Minibinder variants against the copper chaperone PCu(A)C

The target was the copper chaperone PCu(A)C from Rhodobacterales.

Target sequence: MSFTYKMLATVTAVTLATAAWAQDSITVEDAYARSSGKSAKAGAAFMMIQNLGETDDRLIAAESDVAARVELHTHQVDDNGVAKMLHVEEGFVIPAGETHMLKRGGDHVMFMGISAPFEQGATVPVTLVFEKAGEIVVDIPVDLERKGDHGSHNH

Starting binder sequence: SVEEARREFRAFLREFERFVERLARESGNEAIIRMLENALEKMERIAAGTGSEREYRAAILKMVMLMASMD

Backbone model:
């Protein structure tokens, strides 16, 4: 029965290797940052967060030394059809197998109390804190010329 | 000083006015446009009155946060 035990051990090893590859389940793509105006005191970052794993995750915090405060914000529509900009203390769910978009006019990272405007072509280092994946450091390029959504411009 | 804060606030208000006008032409998101127009009306009321240095600085921060998150 040694062949059967070898097959069992091989299946276990493949399962463990598959689980190890799932540890890199969160990817951050197409990130960019900006600040507003020439004397900006605030900035924002936008990105696509892809969860390649089999379980939901949650972006619970963002951190950076470039600002006095970094928060997760959104724009939420009230019952009168008017948007409000809100701090999202519970963070953003990143469902398994999905891409969650942080975009202008939606979910985003907000930098408050930046010491200088973000310069085109510079990078803003941001630590993203995920509930399951832990900390992911992203060097986010400043792109002041990027048009709105990460979505299509199909018109 | 209050005078310096007021001057800075009025400069950002001019920038914010242009931003709101542009987004109203380009965006189809009515909920966002209404929020921006309401914010602009509030800022214009602040400009018409007499404010404290703290009030002008808070108004500036709100305008730049809105512009950064949506432009």
């Amino acid at each position: 029965m040694s062949f059967t035990y070898k097959m069992l051990a091989t299946v276990t090893a493949v399962t463990l290797a598959t689980a190890a590859w799932a540890q890199d389940s969160i990817t951050v793509e197409d990130a960019y940052a900006r600040s507003s105006g020439k004397s900006a005191k605030a900035g924002a970052a936008f990105m696509m967060i892809q969860n390649l794993g089999e379980t939901d995750d949650r972006l619970i915090a963002a951190e950076s030394d470039v600002a006095a405060r970094v928060e997760l914000h959104t724009h939420q529509v009230d019952d009168n059809g008017v948007a409000k900009m809100l701090h999202v203390e519970e963070g953003f769910v990143i469902p398994a197998g999905e891409t969650h978009m942080l975009k202008r006019g939606g979910d985003h990272v907000m930098f408050m109390g930046i010491s200088a405007p973000f310069e085109q072509g510079a990078t803003v280092p941001v630590t993203l804190v995920f509930e399951k994946a832990g900390e992911i450091v992203v060097d986010i390029p400043v792109d002041l010329e990027r048009k709105g959504d990460h979505g299509s411009h199909n018109h | 000083s209050v005078e310096e804060a007021r001057r800075e606030f009025r400069a950002f208000l001019r920038e914010f006015e242009r931003f709101v006008e542009r987004l109203a032409r380009e965006s189809g998101n009515e909920a966002i446009i209404r929020m921006l127009e309401n914010a602009l009306e509030k800022m214009e009321r602040i400009a018409a009155g007499t404010g404290s240095e703290r009030e002008y600085r808070a108004a500036i921060l709100k305008m730049v946060m809105l512009m950064a998150s949506m432009d």

All structures and binding outcomes described here were computed, and none was measured.

Trial 1. The starting design, as first incumbent, received I32->V and L66->F. I32, in helix 2, had rested on target H75 and A83, and L66, in helix 3, on target M85. Predicted binding was reduced, and neither mutation was kept. The variant could not be placed reliably, so no contacts explained the loss.

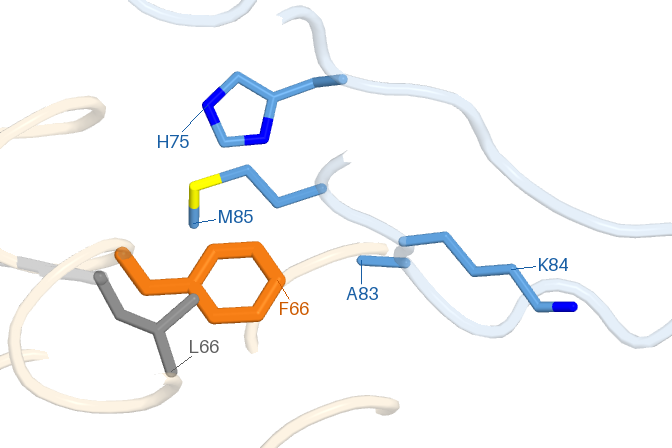
Binder L66->F beside target H75, A83, K84 and M85, with the old side chain gray, the new one orange and target residues blue. In every panel, a dashed line is a polar contact in that particular model; some don't hold up in repeat predictions, and the text doesn't count them.

Trial 2. A31->Y was paired with R34->W in helix 2. Binder A31 had touched target V77 and V82 and shared a backbone hydrogen bond with A83, while binder R34 had contacted target G81 and V82. The pair scored far below the incumbent. No dependable pose emerged, perhaps because two large rings crowded this target strand.

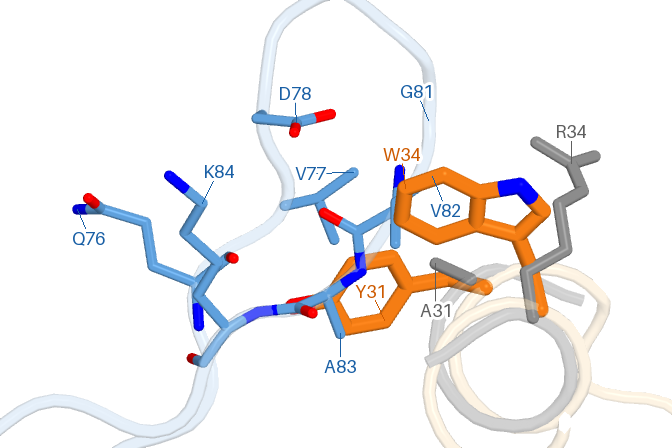
Binder A31->Y and R34->W, laid onto the earlier pose, near target V77, G81, V82 and A83.

Trial 3. F12->V replaced a helix 1 ring that had leaned on target S39. The mutation was predicted to improve binding and entered the incumbent. V12 only grazed S39, so added contact did not explain the gain; a bulky ring may have suited this polar loop poorly.

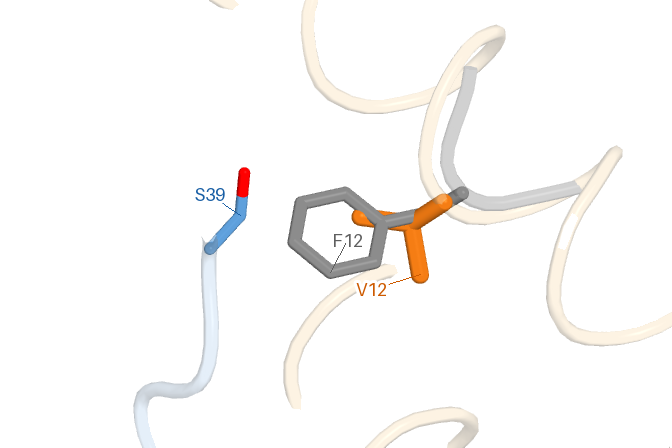
Binder F12->V next to target S39.

Trial 4. M35->R came with S69->T. M35, in helix 2, had lain against target A83 and K84; S69, in helix 3, had hydrogen-bonded to target H75 and G105 and touched H108. The calculation strongly disfavored the pair. The pose was uncertain, though burying a charge in place of methionine could have been costly.

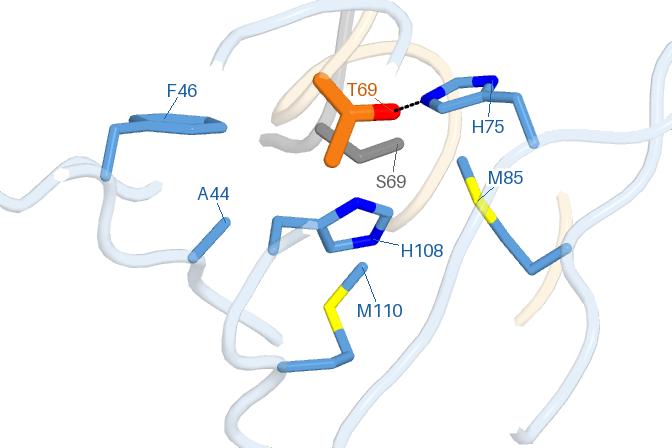
Binder S69->T among target F46, H75, H108 and M110.

Trial 5. The mutations were I32->R and R34->H. I32 had contacted target H75 and A83, and binder R34 had bonded to the target G81 backbone and touched V82. This variant was expected to be a weaker binder. R32 bonded to the target G105 backbone, but H34 had no stable partner and binder A31 lost its bond to target A83, suggesting a loosened hold on the strand.

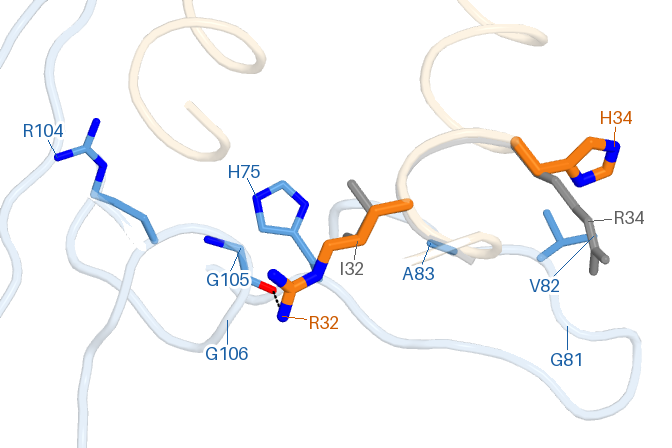
Binder I32->R and R34->H with target H75, G81, V82, A83 and G105.

Trial 6. E15->D was combined with A31->M. E15, in helix 1, had brushed target G37 and K38, while A31 had nestled against target V77, V82 and A83. The variant scored below the incumbent. D15 made no lasting contact, and M31 kept only target V77, losing the backbone bond to A83. The longer side chain may have pushed helix 2 off the strand.

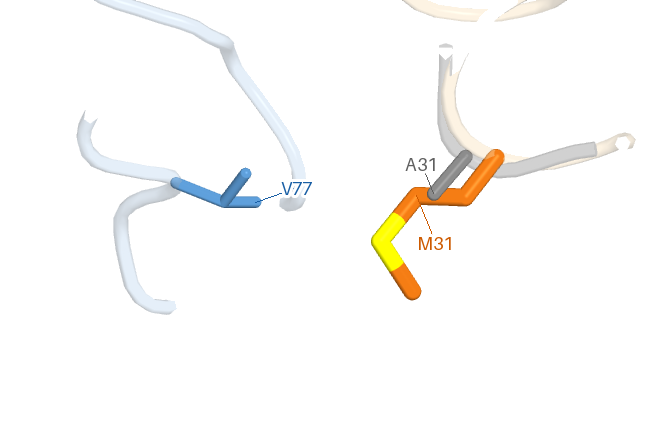
Binder A31->M beside target V77, with the old binder laid onto the new pose.

Trial 7. M35->F and S69->Q enlarged the methionine on target A83 and K84 and the serine beside target H75, G105 and H108. Predicted binding was greatly reduced. With no trustworthy pose to inspect, crowding at either site remained a conjecture.

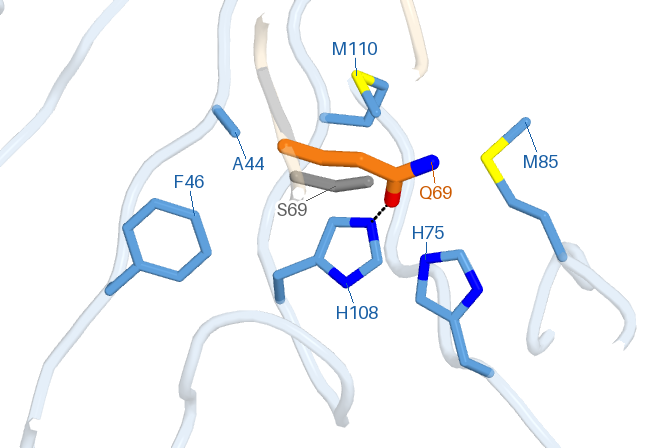
Binder S69->Q among target F46, H75, H108 and M110.

Trial 8. E8->D accompanied R34->H. E8, in helix 1, had touched target S39, and binder R34 had reached target G81 and V82. The pair was predicted to impair binding. D8 had no persistent contact and H34 merely skimmed G81, so both replacements may have been too short.

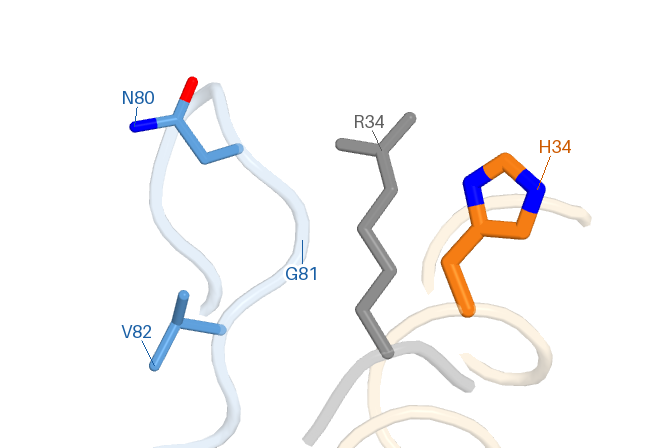
Binder R34->H near target N80, G81 and V82.

Trial 9. A68->D and S69->G altered neighbors in helix 3. A68 had sat on target G43 with a backbone hydrogen bond to target R34, and S69 had engaged target H75, G105 and H108. A much weaker binder was expected. No reliable pose was found; aspartate may have put charge into a tight space, and glycine may have destabilized the helix.

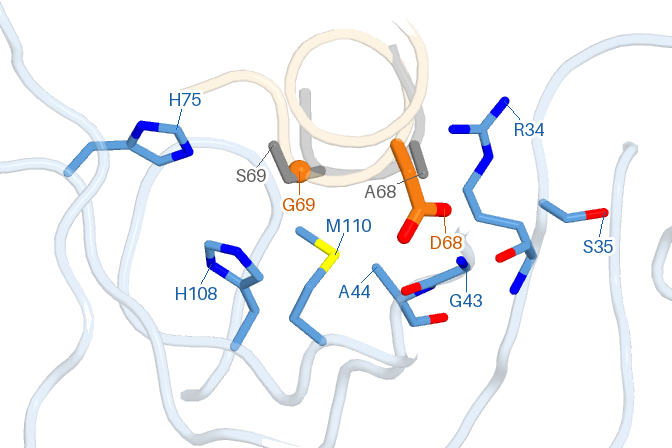
Binder A68->D and S69->G, laid onto the earlier pose, near target R34, G43, H75 and H108.

Trial 10. I32->F alone replaced the isoleucine on target H75 and A83. The calculation favored it, and it was carried forward. F32 retained both partners and also reached target G105, probably because its flat ring covered more of the surface between strands and loop.

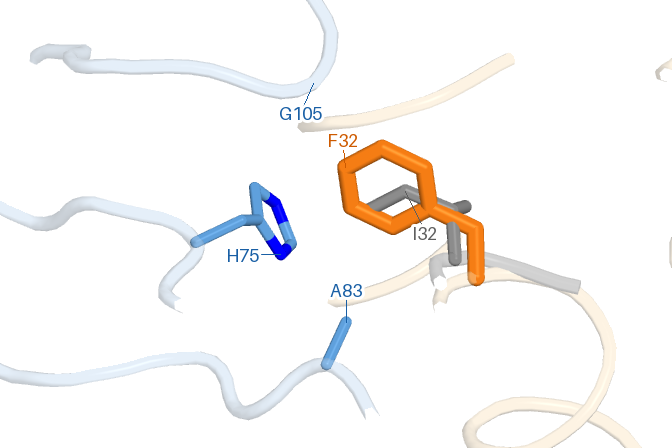
Binder I32->F with target H75, A83 and G105.

Trial 11. M35->W alone changed the residue lying on target A83 and K84. It scored far below the incumbent. W35 met target V77 and A83, while binder A31 lost target V77, V82 and its backbone bond to A83. The rigid indole apparently displaced its neighbor from the strand.

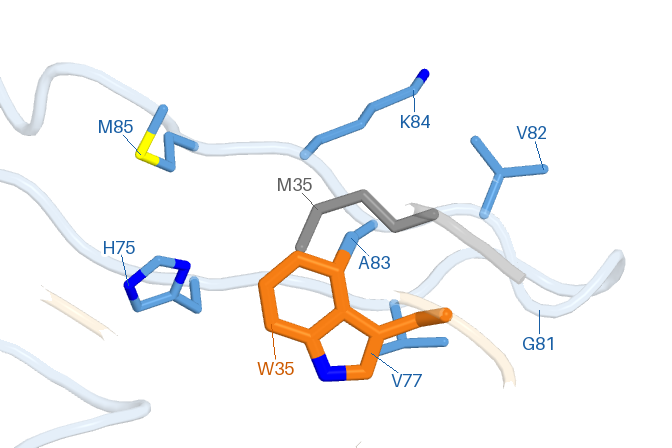
Binder M35->W near target H75, V77, V82, A83 and K84.

Trial 12. V64->H and M70->L were made in helix 3. V64 had touched target K41 and A42 and made a backbone bond to S36; M70 had rested on target H75. Predicted binding was improved, and both joined the incumbent. H64 added hydrogen bonds to target S36 and packing on S36 and A40, L70 stayed on H75, and binder L61 gained target K41 and M112. Histidine plausibly suited the polar loop, although neither mutation was tested alone.

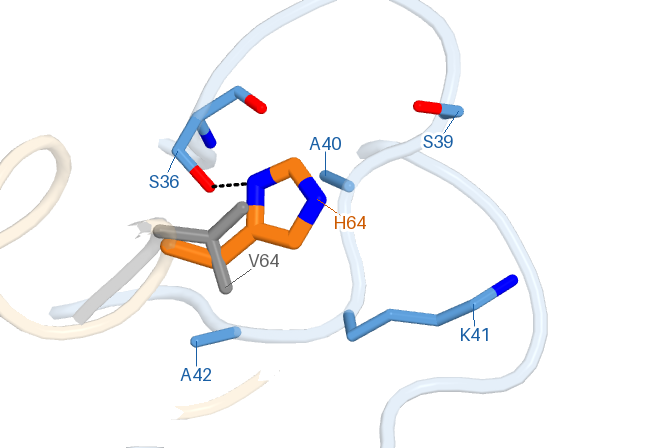
Binder V64->H beside target S36, A40, K41 and A42.

Trial 13. V12->H was paired with A31->H. V12 had lightly touched target S39, and A31 had contacted target V77, V82 and A83. Predicted binding was about unchanged, and the incumbent stayed. H12 met target S39 and K41, while H31 kept the A83 bond and added one to the target G81 backbone. Contacts lost by binder L61 and M65 may have offset these gains.

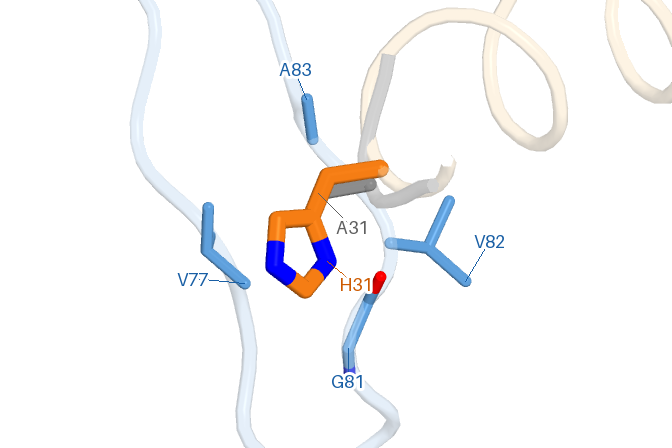
Binder A31->H with target V77, G81, V82 and A83.

Trial 14. L70->H replaced the leucine against target H75. This single mutation was predicted to impair binding severely. H70 left H75 and only brushed target R34, R104 and G105, while binder F32 lost target A83 and G105. A nonpolar residue here probably supported the packing of F32.

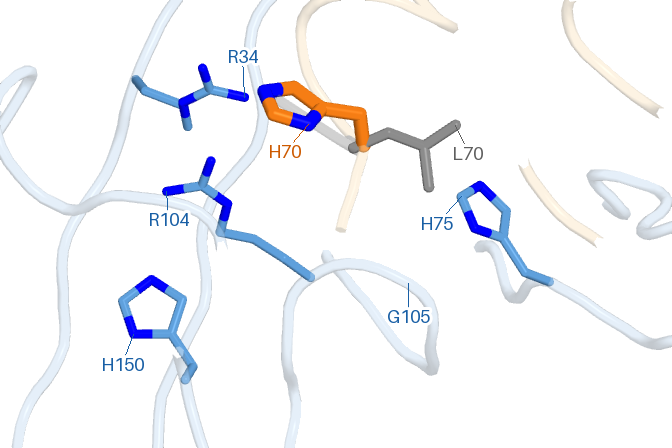
Binder L70->H near target R34, H75, R104 and G105.

Trial 15. F32->W came with L61->D. F32 had covered target H75, A83 and G105, and L61, in helix 3, had touched target K41 and M112. The calculation disfavored the pair. W32 shifted to target R104 and G105, and D61 scarcely reached K41, forming no salt bridge. Either an oversized ring or lost hydrophobic contact could have been responsible.

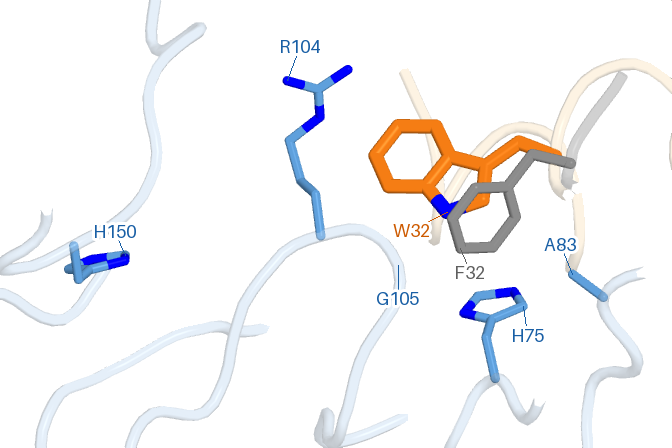
Binder F32->W with target H75, A83, R104 and G105.

Trial 16. L23->F was combined with S69->T. L23, in helix 1, had lacked a stable target partner; S69 had bonded to target H75 and G105 and touched H108. The variant scored above the incumbent and replaced it. F23 reached target H150, and T69 lay against H75 and H108 with a backbone bond to target R104, although binder D71 lost its salt bridge to target R34. Added packing at either site may have helped. Threonine's acceptance here suggested that M35->R had caused the loss in trial 4.

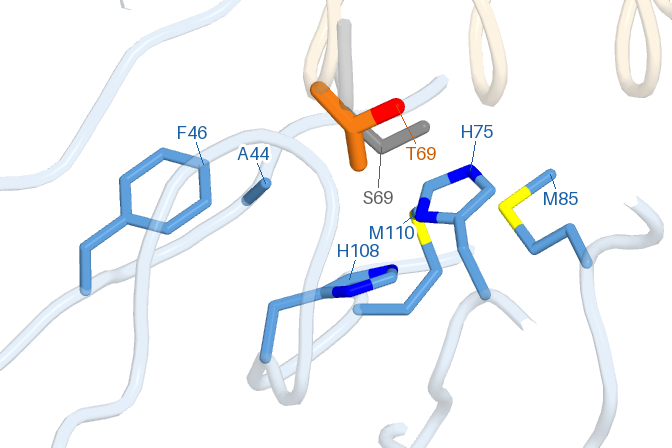
Binder S69->T among target F46, H75, H108 and M110.

The best design overall carried F12->V, L23->F, I32->F, V64->H, S69->T and M70->L. It had a confidently modelled interface and was expected to be a far stronger binder than the start.

Final binder sequence: SVEEARREFRAVLREFERFVERFARESGNEAFIRMLENALEKMERIAAGTGSEREYRAAILKMHMLMATLD

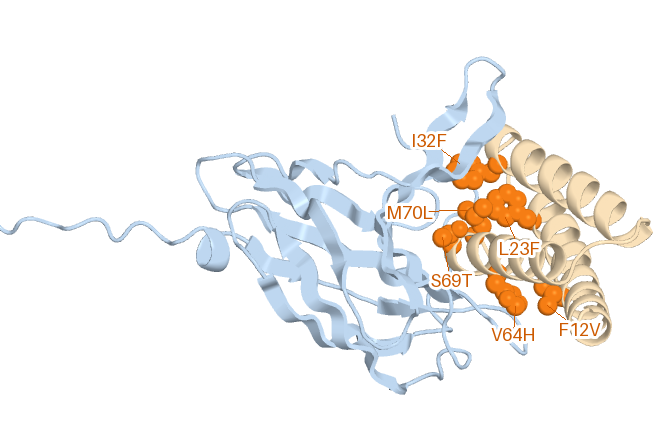
The whole final complex, with the target pale blue, the binder pale orange and side chains that differ from the start as orange spheres.

The predictions favored keeping helix 2 close to the target strands, with binder position 31 backbone-bonded to target A83. Alanine served there and histidine appeared tolerated. Phenylalanine was preferred at binder position 32, arginine at 34 and flexible methionine at 35. In helix 1, valine was favored over phenylalanine at 12, and F23 supplied a contact with target H150.

In helix 3, the favored design set nonpolar L61, M65 and L66 against the target's methionine patch of M85, M110 and M112. It also had histidine at 64 facing the target loop around K41, alanine at 68 against target G43, a small hydroxyl side chain at 69 and a nonpolar one at 70.

The clearest things to avoid, by prediction, were tryptophan at binder position 35 and histidine at 70. Evidence from paired mutations also argued, less directly, against arginine or phenylalanine at 35, tyrosine or methionine at 31, replacing binder R34, aspartate at 61 or 68, and glutamine or glycine at 69.